# Antibody mutations against a Kytococcus nucleotidyl transferase domain protein

The target is a polymerase nucleotidyl transferase domain-containing protein from Kytococcus: MLHTTPGRALARHRSELIALLARHGMTNPRVFGSVARREDVPGSDLDVLVDVTPQIDLLDLIDAAEEAEALLEVPVELVASRALRPGHEILRTAVAL

The starting antibody Fv has a heavy chain (HC) and a light chain (LC), each numbered sequentially: VH: QVQLVQSGAEVKKPGSSVKVSCKASGGSIRKQIISWVRQAPGQGLEWMGWILPAYGAKNYAQKFQGRVIITADESSNTAYMELNSLKSEDTAVYYCAKYQDYSSSSSSSNRVLVLAIWGQGTMVTVSS VL: DIVLTQTPLSLPVSLGDQASISCRSSQSLVLSNGGNNLHWYLQKPGQSPKLLIYKASNRFSGVPDRFSGSGSGTDFTLKISRVEAEDLGVYFCSQTDRTLRATFGAGTKLELK

Structure prediction before any mutation:
Amino acid sequence: MLHTTPGRALARHRSELIALLARHGMTNPRVFGSVARREDVPGSDLDVLVDVTPQIDLLDLIDAAEEAEALLEVPVELVASRALRPGHEILRTAVAL
Amino acid sequence: QVQLVQSGAEVKKPGSSVKVSCKASGGSIRKQIISWVRQAPGQGLEWMGWILPAYGAKNYAQKFQGRVIITADESSNTAYMELNSLKSEDTAVYYCAKYQDYSSSSSSSNRVLVLAIWGQGTMVTVSS
Amino acid sequence: DIVLTQTPLSLPVSLGDQASISCRSSQSLVLSNGGNNLHWYLQKPGQSPKLLIYKASNRFSGVPDRFSGSGSGTDFTLKISRVEAEDLGVYFCSQTDRTLRATFGAGTKLELK
Repeated sequence: MLHTTPGRALARHRSELIALLARHGMTNPRVFGSVARREDVPGSDLDVLVDVTPQIDLLDLIDAAEEAEALLEVPVELVASRALRPGHEILRTAVAL
Repeated sequence: QVQLVQSGAEVKKPGSSVKVSCKASGGSIRKQIISWVRQAPGQGLEWMGWILPAYGAKNYAQKFQGRVIITADESSNTAYMELNSLKSEDTAVYYCAKYQDYSSSSSSSNRVLVLAIWGQGTMVTVSS
Repeated sequence: DIVLTQTPLSLPVSLGDQASISCRSSQSLVLSNGGNNLHWYLQKPGQSPKLLIYKASNRFSGVPDRFSGSGSGTDFTLKISRVEAEDLGVYFCSQTDRTLRATFGAGTKLELK
């Protein structure tokens, strides 16, 4: 059983995660949810908001999330910014990596 | 161990709408891809669309574009399918089903998502 | 779009018979790792479809070994070595494309003579 929070895992692997996302065509990574609020606990998700080009589809997001989960050993969710309406709370409160 | 339980049978008149619910237990639907598939009496299976609640992502079959609305309510752990402007040919059993990932690697070119978990079905009869 | 063509559409059998059902895809279903993105379901009368075989040849949990799937590329076969009464129903092949659209064959009804 892992005792690491997503925030601590992110701190250890920040540059590796950014490079991983870039290899998948995903840019401008930001965190939201419990990690952004510093409320994350073991078992929490790492929620990451990214920008993608039109060629990047849902399967690409799922693939990148699985690779990130392997890297960080915590659950990872990737959300494309274009999936959110303008003014969405996540867009306004997400914190840059 | 996710299980899907659907709302009960409905009888509708042409021109009306129906909204079928699909409640998940044993796990959250937030990160699950839920599809709707229908089957007219004596006919095959017809995919209607899917939703992934965590991403706010949806996709509809072209045949149903403009008539179908698929939604999810994470607080009740329930997905919904609404079909508008009903016609007699919409008489069918409507299933919700969940994709399961049977991929052997993390590459998207090798990803295999299979509709493995099905609800019990909801009969919708459209008659005048 | 990918079209799945099943033959036969109706397969009358006696209990104990061998049965063979064919599914042909309009496009290759081979993955880059050599696997095949083709699945089989059984729908018994009055029930929802149940997954039987995934990735052409893998039996789903609890599926008896009298069921076997084979084939590659565009041509796939489901075989039942000795048909039992519980095997009666409609068999569908299926695939899910990159946009997660599922497509299904028209079905093969396995029924008693």

All structures and outcomes here are computed predictions, not laboratory measurements.

## The heavy and light chain loops

Round 1 makes HC A116D in CDR-H3, where Ala116 has no steady contact with the target. Does this weaken or strengthen the predicted association?

It weakens it, and the variant has no reliable docked position. Contacts do not explain this, though an added negative charge may disturb the loop or suit an acidic target poorly. The starting design remains the baseline, the best design so far, on which each round builds.

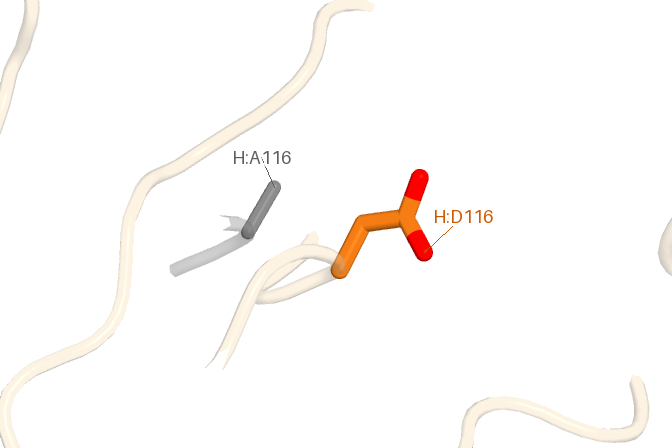
HC A116D has no target residue near enough to draw; close-ups show the old side chain in gray, the new one in orange and target residues in blue. The close-ups each come from a single predicted structure, whose polar contacts are dashed; the text goes by what most predictions agree on, which may be fewer bonds.

HC Tyr55, in CDR-H2, lies against target Leu58, Leu61, Glu77, Leu78 and Val79 and hydrogen bonds to the Leu78 backbone. What is the verdict on HC Y55K in round 2?

Unfavourable, with weaker predicted binding and no dependable pose. Despite the nearby glutamate, this patch is mostly hydrophobic, so burying a charged lysine there is probably costly.

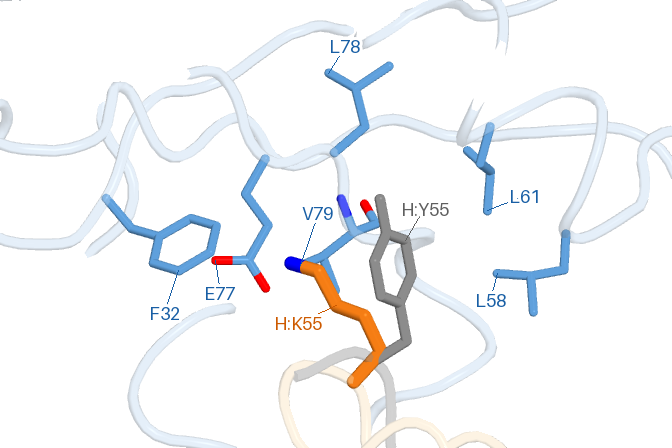
HC Y55K with target Leu58, Leu61, Glu77, Leu78 and Val79.

In CDR-L3, LC Arg98 forms salt bridges with target Asp57 and Asp60 and rests on Leu59. Is round 3's LC R98Y predicted to improve on the baseline?

No, it is a step backward, and the complex becomes uncertain. Tyrosine offers bulk and a hydroxyl, but the two aspartates likely need a positive partner.

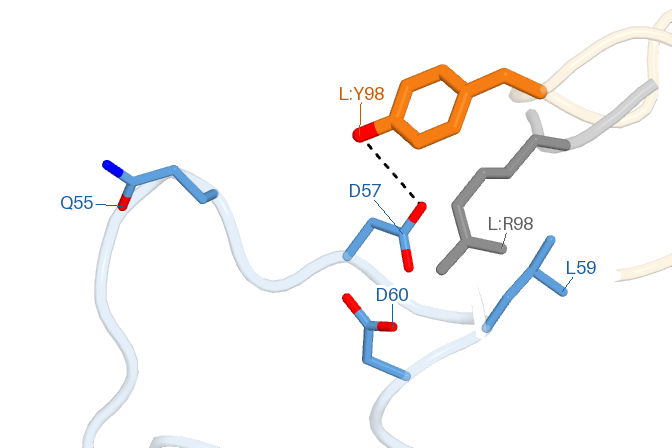
LC R98Y with target Asp57, Leu59 and Asp60.

Round 4 tries HC K31W in CDR-H1, where Lys31 pairs with target Asp45 and leans on Glu77. Is the modelled association weaker or stronger?

Weaker, with no convincing placement on the target. A large, neutral indole may fit poorly between these acidic residues.

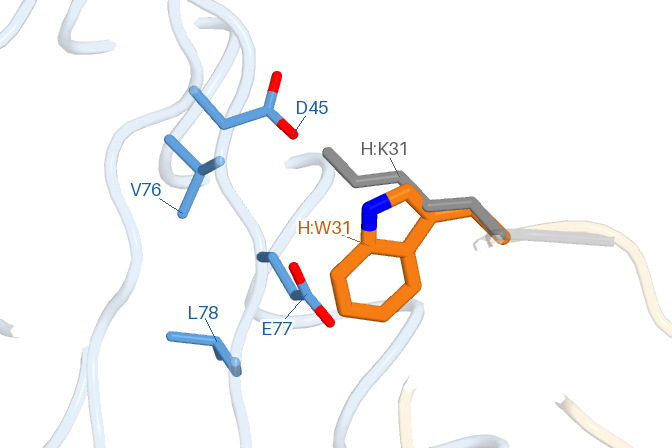
HC K31W with target Asp45, Val76, Glu77 and Leu78.

Round 5 returns to LC Arg98, the partner of target Asp57, Asp60 and Leu59. How does LC R98M fare?

Unfavourably: predicted binding drops and no clear pose emerges. Methionine resembles arginine's long stem without its charge, which suggests that covering Leu59 is not enough.

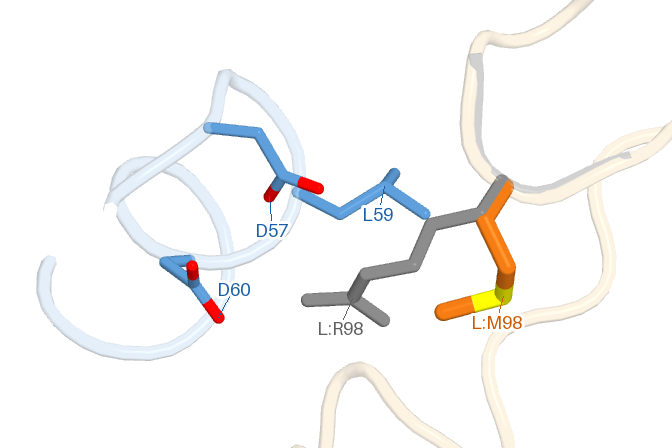
LC R98M with target Asp57, Leu59 and Asp60.

Nearby in CDR-L3, LC Leu100 also rests on target Leu59. Is LC M100, from round 6's L100M, expected to beat the baseline?

No, it falls behind and cannot be placed with confidence. Both side chains are hydrophobic, so the contacts offer little explanation, although leucine's branched shape may fit better.

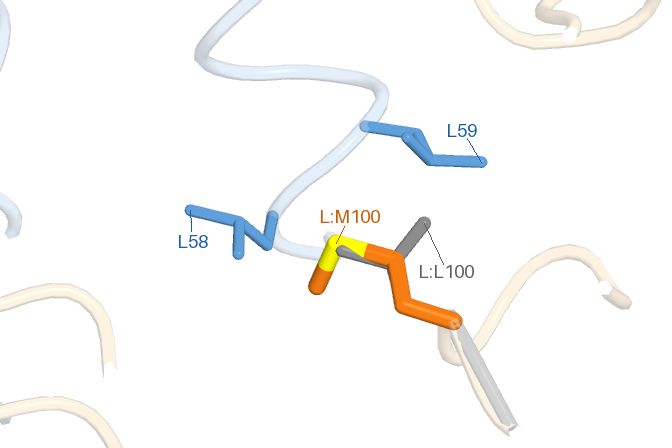
LC L100M with target Leu58 and Leu59.

## CDR-H2 and its surroundings

Round 7 makes HC Y55V, replacing the ring that spans target Leu58, Leu61 and Glu77 through Val79. Does predicted binding weaken or strengthen?

It does neither, so the baseline stays. Valine keeps only the contact with Val79. Apparently a small, uncharged side chain can serve here, and a long list of contacts does not make a residue indispensable.

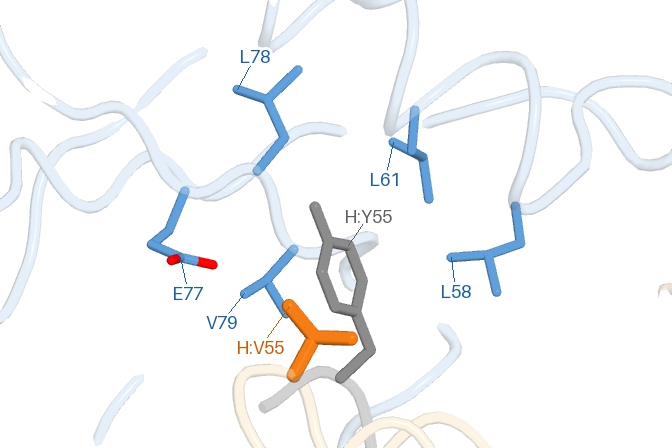
HC Y55V with target Leu58, Leu61, Glu77, Leu78 and Val79.

Round 8 combines HC W50I in CDR-H2 with HC S106K in CDR-H3. Trp50 sits against target Leu58, while Ser106 only grazes Asp63 and Glu66. What is the verdict?

Neutral: predicted binding is about unchanged, and neither mutation is kept. Ile50 just brushes Leu58, and Lys106 forms no salt bridge. HC Leu52 and Tyr55 gain contact with target Ile62, and LC Leu100 with Leu58. Meanwhile HC Lys31 and Tyr55 stop packing on Glu77, and Tyr55 leaves Val79. These shifts may cancel out.

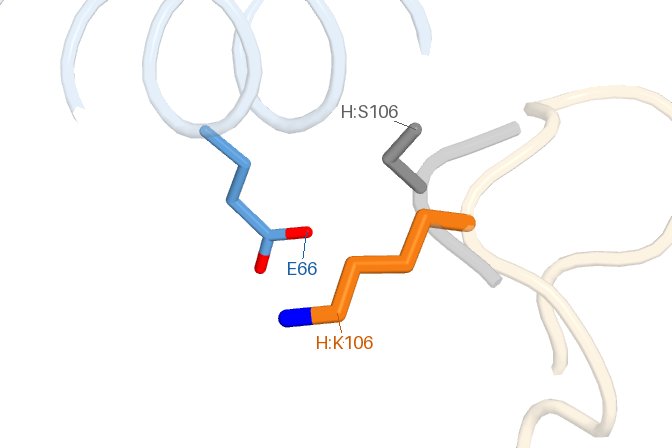
HC S106K with target Glu66.

Round 9 tries HC Y55H, again replacing the tyrosine that covers the target's hydrophobic patch and bonds to the Leu78 backbone. Is it a predicted improvement?

Yes, and it becomes the baseline. His55 keeps the backbone hydrogen bond and the contact with Val79, giving up the other packing. A compact, largely neutral ring may make that bond comfortably, though the contacts alone do not explain the gain.

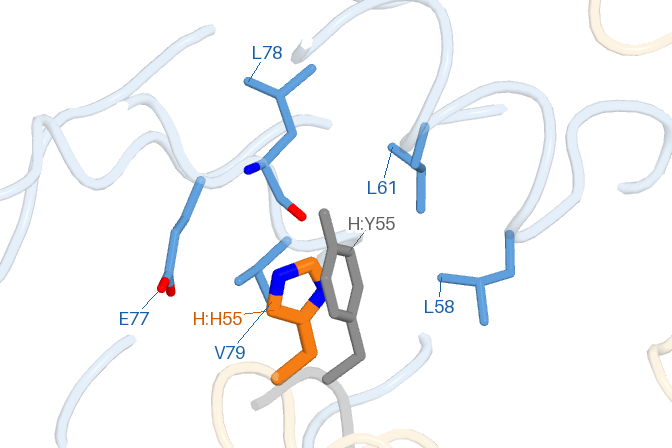
HC Y55H with target Leu58, Leu61, Glu77, Leu78 and Val79.

## The loops facing the target's acidic residues

Round 10 pairs HC S106K with HC S108H in CDR-H3. Ser106 is at the fringe of target Asp63 and Glu66, while Ser108 sits against Asp63 and hydrogen bonds to it through both side chain and backbone. Does the computed association weaken or strengthen?

It weakens greatly, leaving no trustworthy pose. Lys106 was tolerated in round 8, so crowding by His108 is the likelier cause, but this pair does not isolate it.

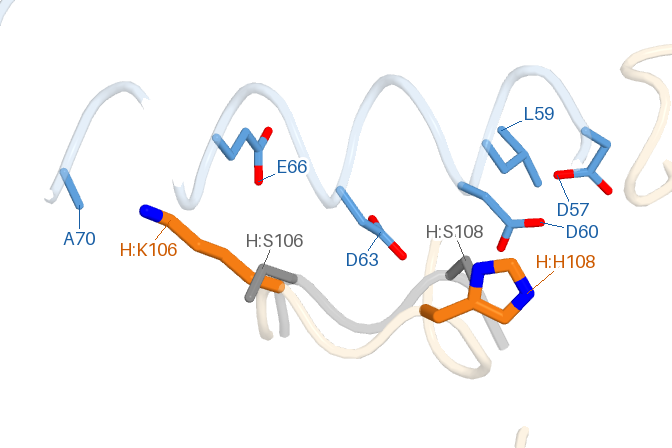
HC S108H and S106K with target Asp57, Leu59, Asp60, Asp63 and Glu66.

Round 11 makes HC S106T and LC L100Y. The serine skims target Asp63 and Glu66, and the leucine touches Leu59. How does this pair fare?

Very unfavourably, with much weaker predicted binding and an unresolved complex. A demand for leucine's shape at LC 100 would fit both this round and round 6, but the threonine could also contribute.

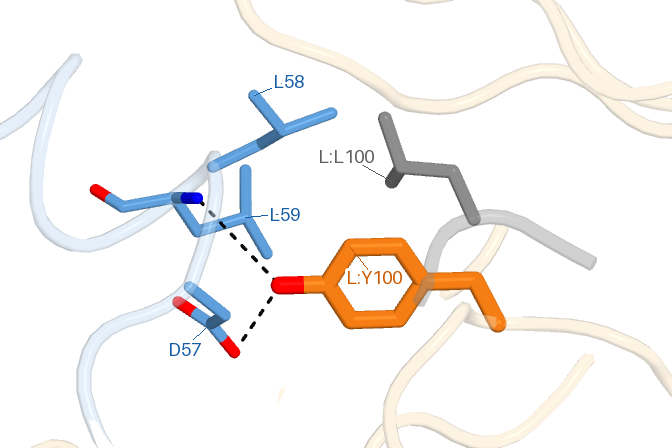
LC L100Y with target Asp57, Leu58 and Leu59.

Round 12's LC R98G replaces the arginine that bridges target Asp57 and Asp60 and covers Leu59. Is it expected to improve on the baseline?

No, it is a large step backward, with no settled pose. Glycine removes both charge and packing and may loosen the loop. All three replacements here lack a positive charge, which points to the salt bridges as the common loss.

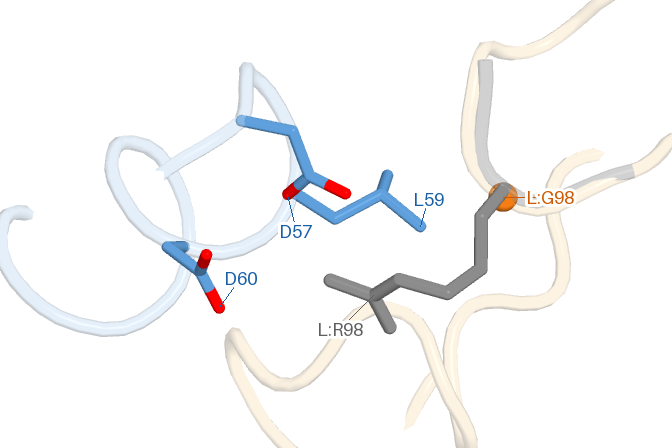
LC R98G with target Asp57, Leu59 and Asp60.

Round 13 introduces HC K31R and HC S106R. Lys31 pairs with target Asp45 and lies on Glu77, while Ser106 hardly reaches Asp63 and Glu66. Is predicted binding weaker or stronger?

Far weaker, and the binder has no reliable position. Either arginine could be responsible, perhaps through its bulky tip. Adding positive charge near an acidic surface does not guarantee a gain.

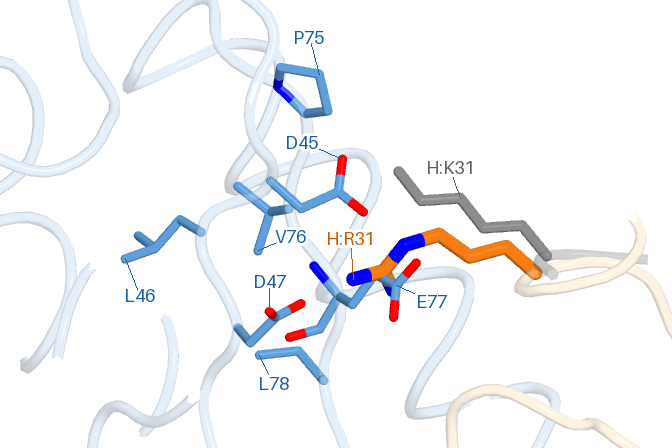
HC K31R with target Asp45, Asp47, Val76 and Glu77.

Round 14 changes only HC Ser108, which nestles against target Asp63 and hydrogen bonds to it. What is the verdict on HC S108Y?

Strongly unfavourable: modelled binding is much weaker and the docking is uncertain. Tyrosine retains a hydroxyl but carries it much farther out. Together with round 10, this suggests there is little room for a ring against the target's helix.

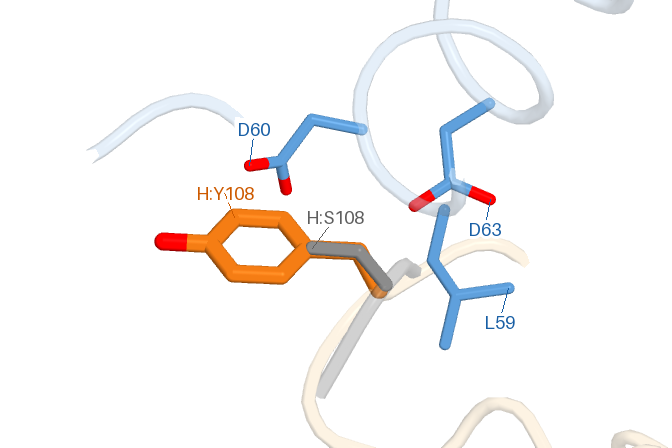
HC S108Y with target Leu59, Asp60 and Asp63.

## The heavy chain along the target's strand

HC Gly56, in CDR-H2, makes only glancing contact with target Ala83. Is round 15's HC G56I predicted to improve on the baseline?

Yes, by a wide margin, and it joins His55 in the new baseline. Ile56 packs against target Val79 and Leu84, probably covering hydrophobic surface that glycine left open. HC Leu52 gains contact with target Ile62, and HC Ala54 with Glu77. The gain comes even though HC Lys31 loses its salt bridge to Asp45, His55 leaves Val79 and HC Arg111 leaves Ile62.

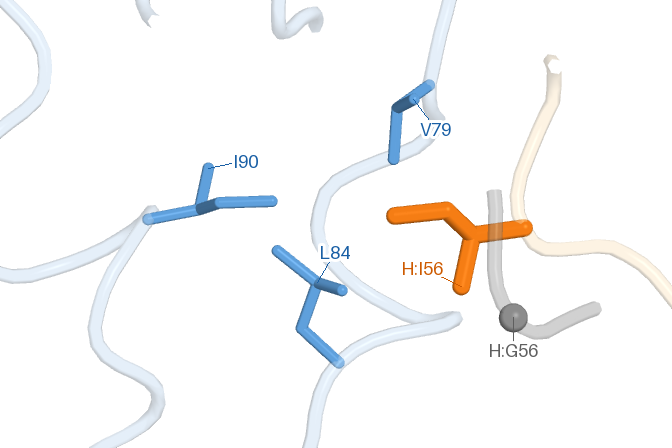
HC G56I with target Val79, Leu84 and Ile90.

Round 16 combines HC R30K in CDR-H1 with HC H55Y. In the baseline, Arg30 forms salt bridges with target Asp45 and Asp47, while His55 touches Leu58 and Leu78 and bonds to the Leu78 backbone. Does the predicted association weaken or strengthen?

It strengthens greatly, and both mutations are kept. Lys30 pairs with Asp45 alone. Tyr55 lacks the backbone bond but spreads across Leu58, Leu61, Ile62, Glu77 and Leu78. HC Lys31 regains its Asp45 salt bridge while ceasing to pack on Glu77, and HC Leu52 leaves Ile62. With Ile56 covering Val79, the larger ring may now fit better than it did originally, but neither mutation can be credited alone.

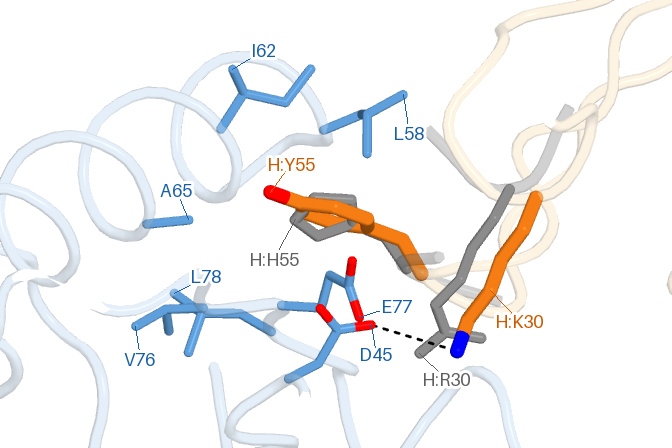
HC H55Y and R30K with target Asp45, Leu58, Ile62, Glu77 and Leu78.

## What this target wants from a binder

The best design is that of round 16, which differs from the start by HC R30K and G56I, with position 55 back to tyrosine. It is predicted to bind far better than the starting design, through a confidently modelled interface.

Its sequence is: VH: QVQLVQSGAEVKKPGSSVKVSCKASGGSIKKQIISWVRQAPGQGLEWMGWILPAYIAKNYAQKFQGRVIITADESSNTAYMELNSLKSEDTAVYYCAKYQDYSSSSSSSNRVLVLAIWGQGTMVTVSS VL: DIVLTQTPLSLPVSLGDQASISCRSSQSLVLSNGGNNLHWYLQKPGQSPKLLIYKASNRFSGVPDRFSGSGSGTDFTLKISRVEAEDLGVYFCSQTDRTLRATFGAGTKLELK

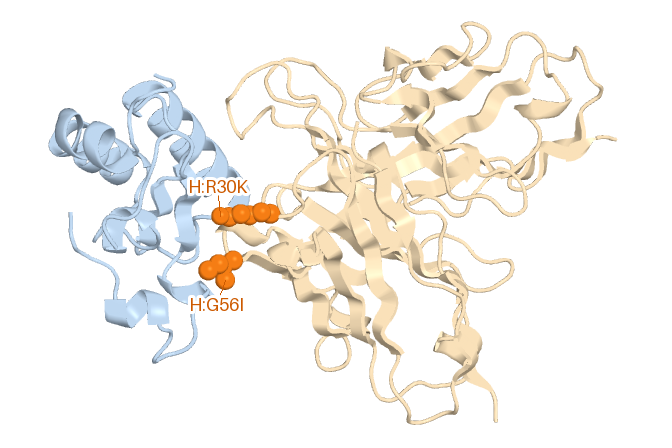
The final complex, with the target in pale blue, the binder in pale orange and side chains that differ from the start as orange spheres.

The predictions favour hydrophobic cover from CDR-H2. Isoleucine at HC 56, against target Val79 and Leu84, gives the clearest gain from a single mutation. HC 55 accepts uncharged side chains, with the best choice apparently depending on its neighbours, and HC Trp50 and Leu52 cover target Leu58.

Around this patch, they favour well-placed positive charges: LC Arg98 for target Asp57 and Asp60, HC Lys30 for Asp45, and HC Lys31 for Asp45 and Glu77. HC Arg111 pairs with Asp63 and Glu66, though it is never varied. A small serine suits HC 108, hydrogen bonding to Asp63, and leucine remains the safest choice at LC 100, although it makes no firm contact in the final model.

The predictions argue against removing the charge at LC 98, placing lysine at HC 55 or aspartate at HC 116, and putting bulky rings at HC 31 or HC 108.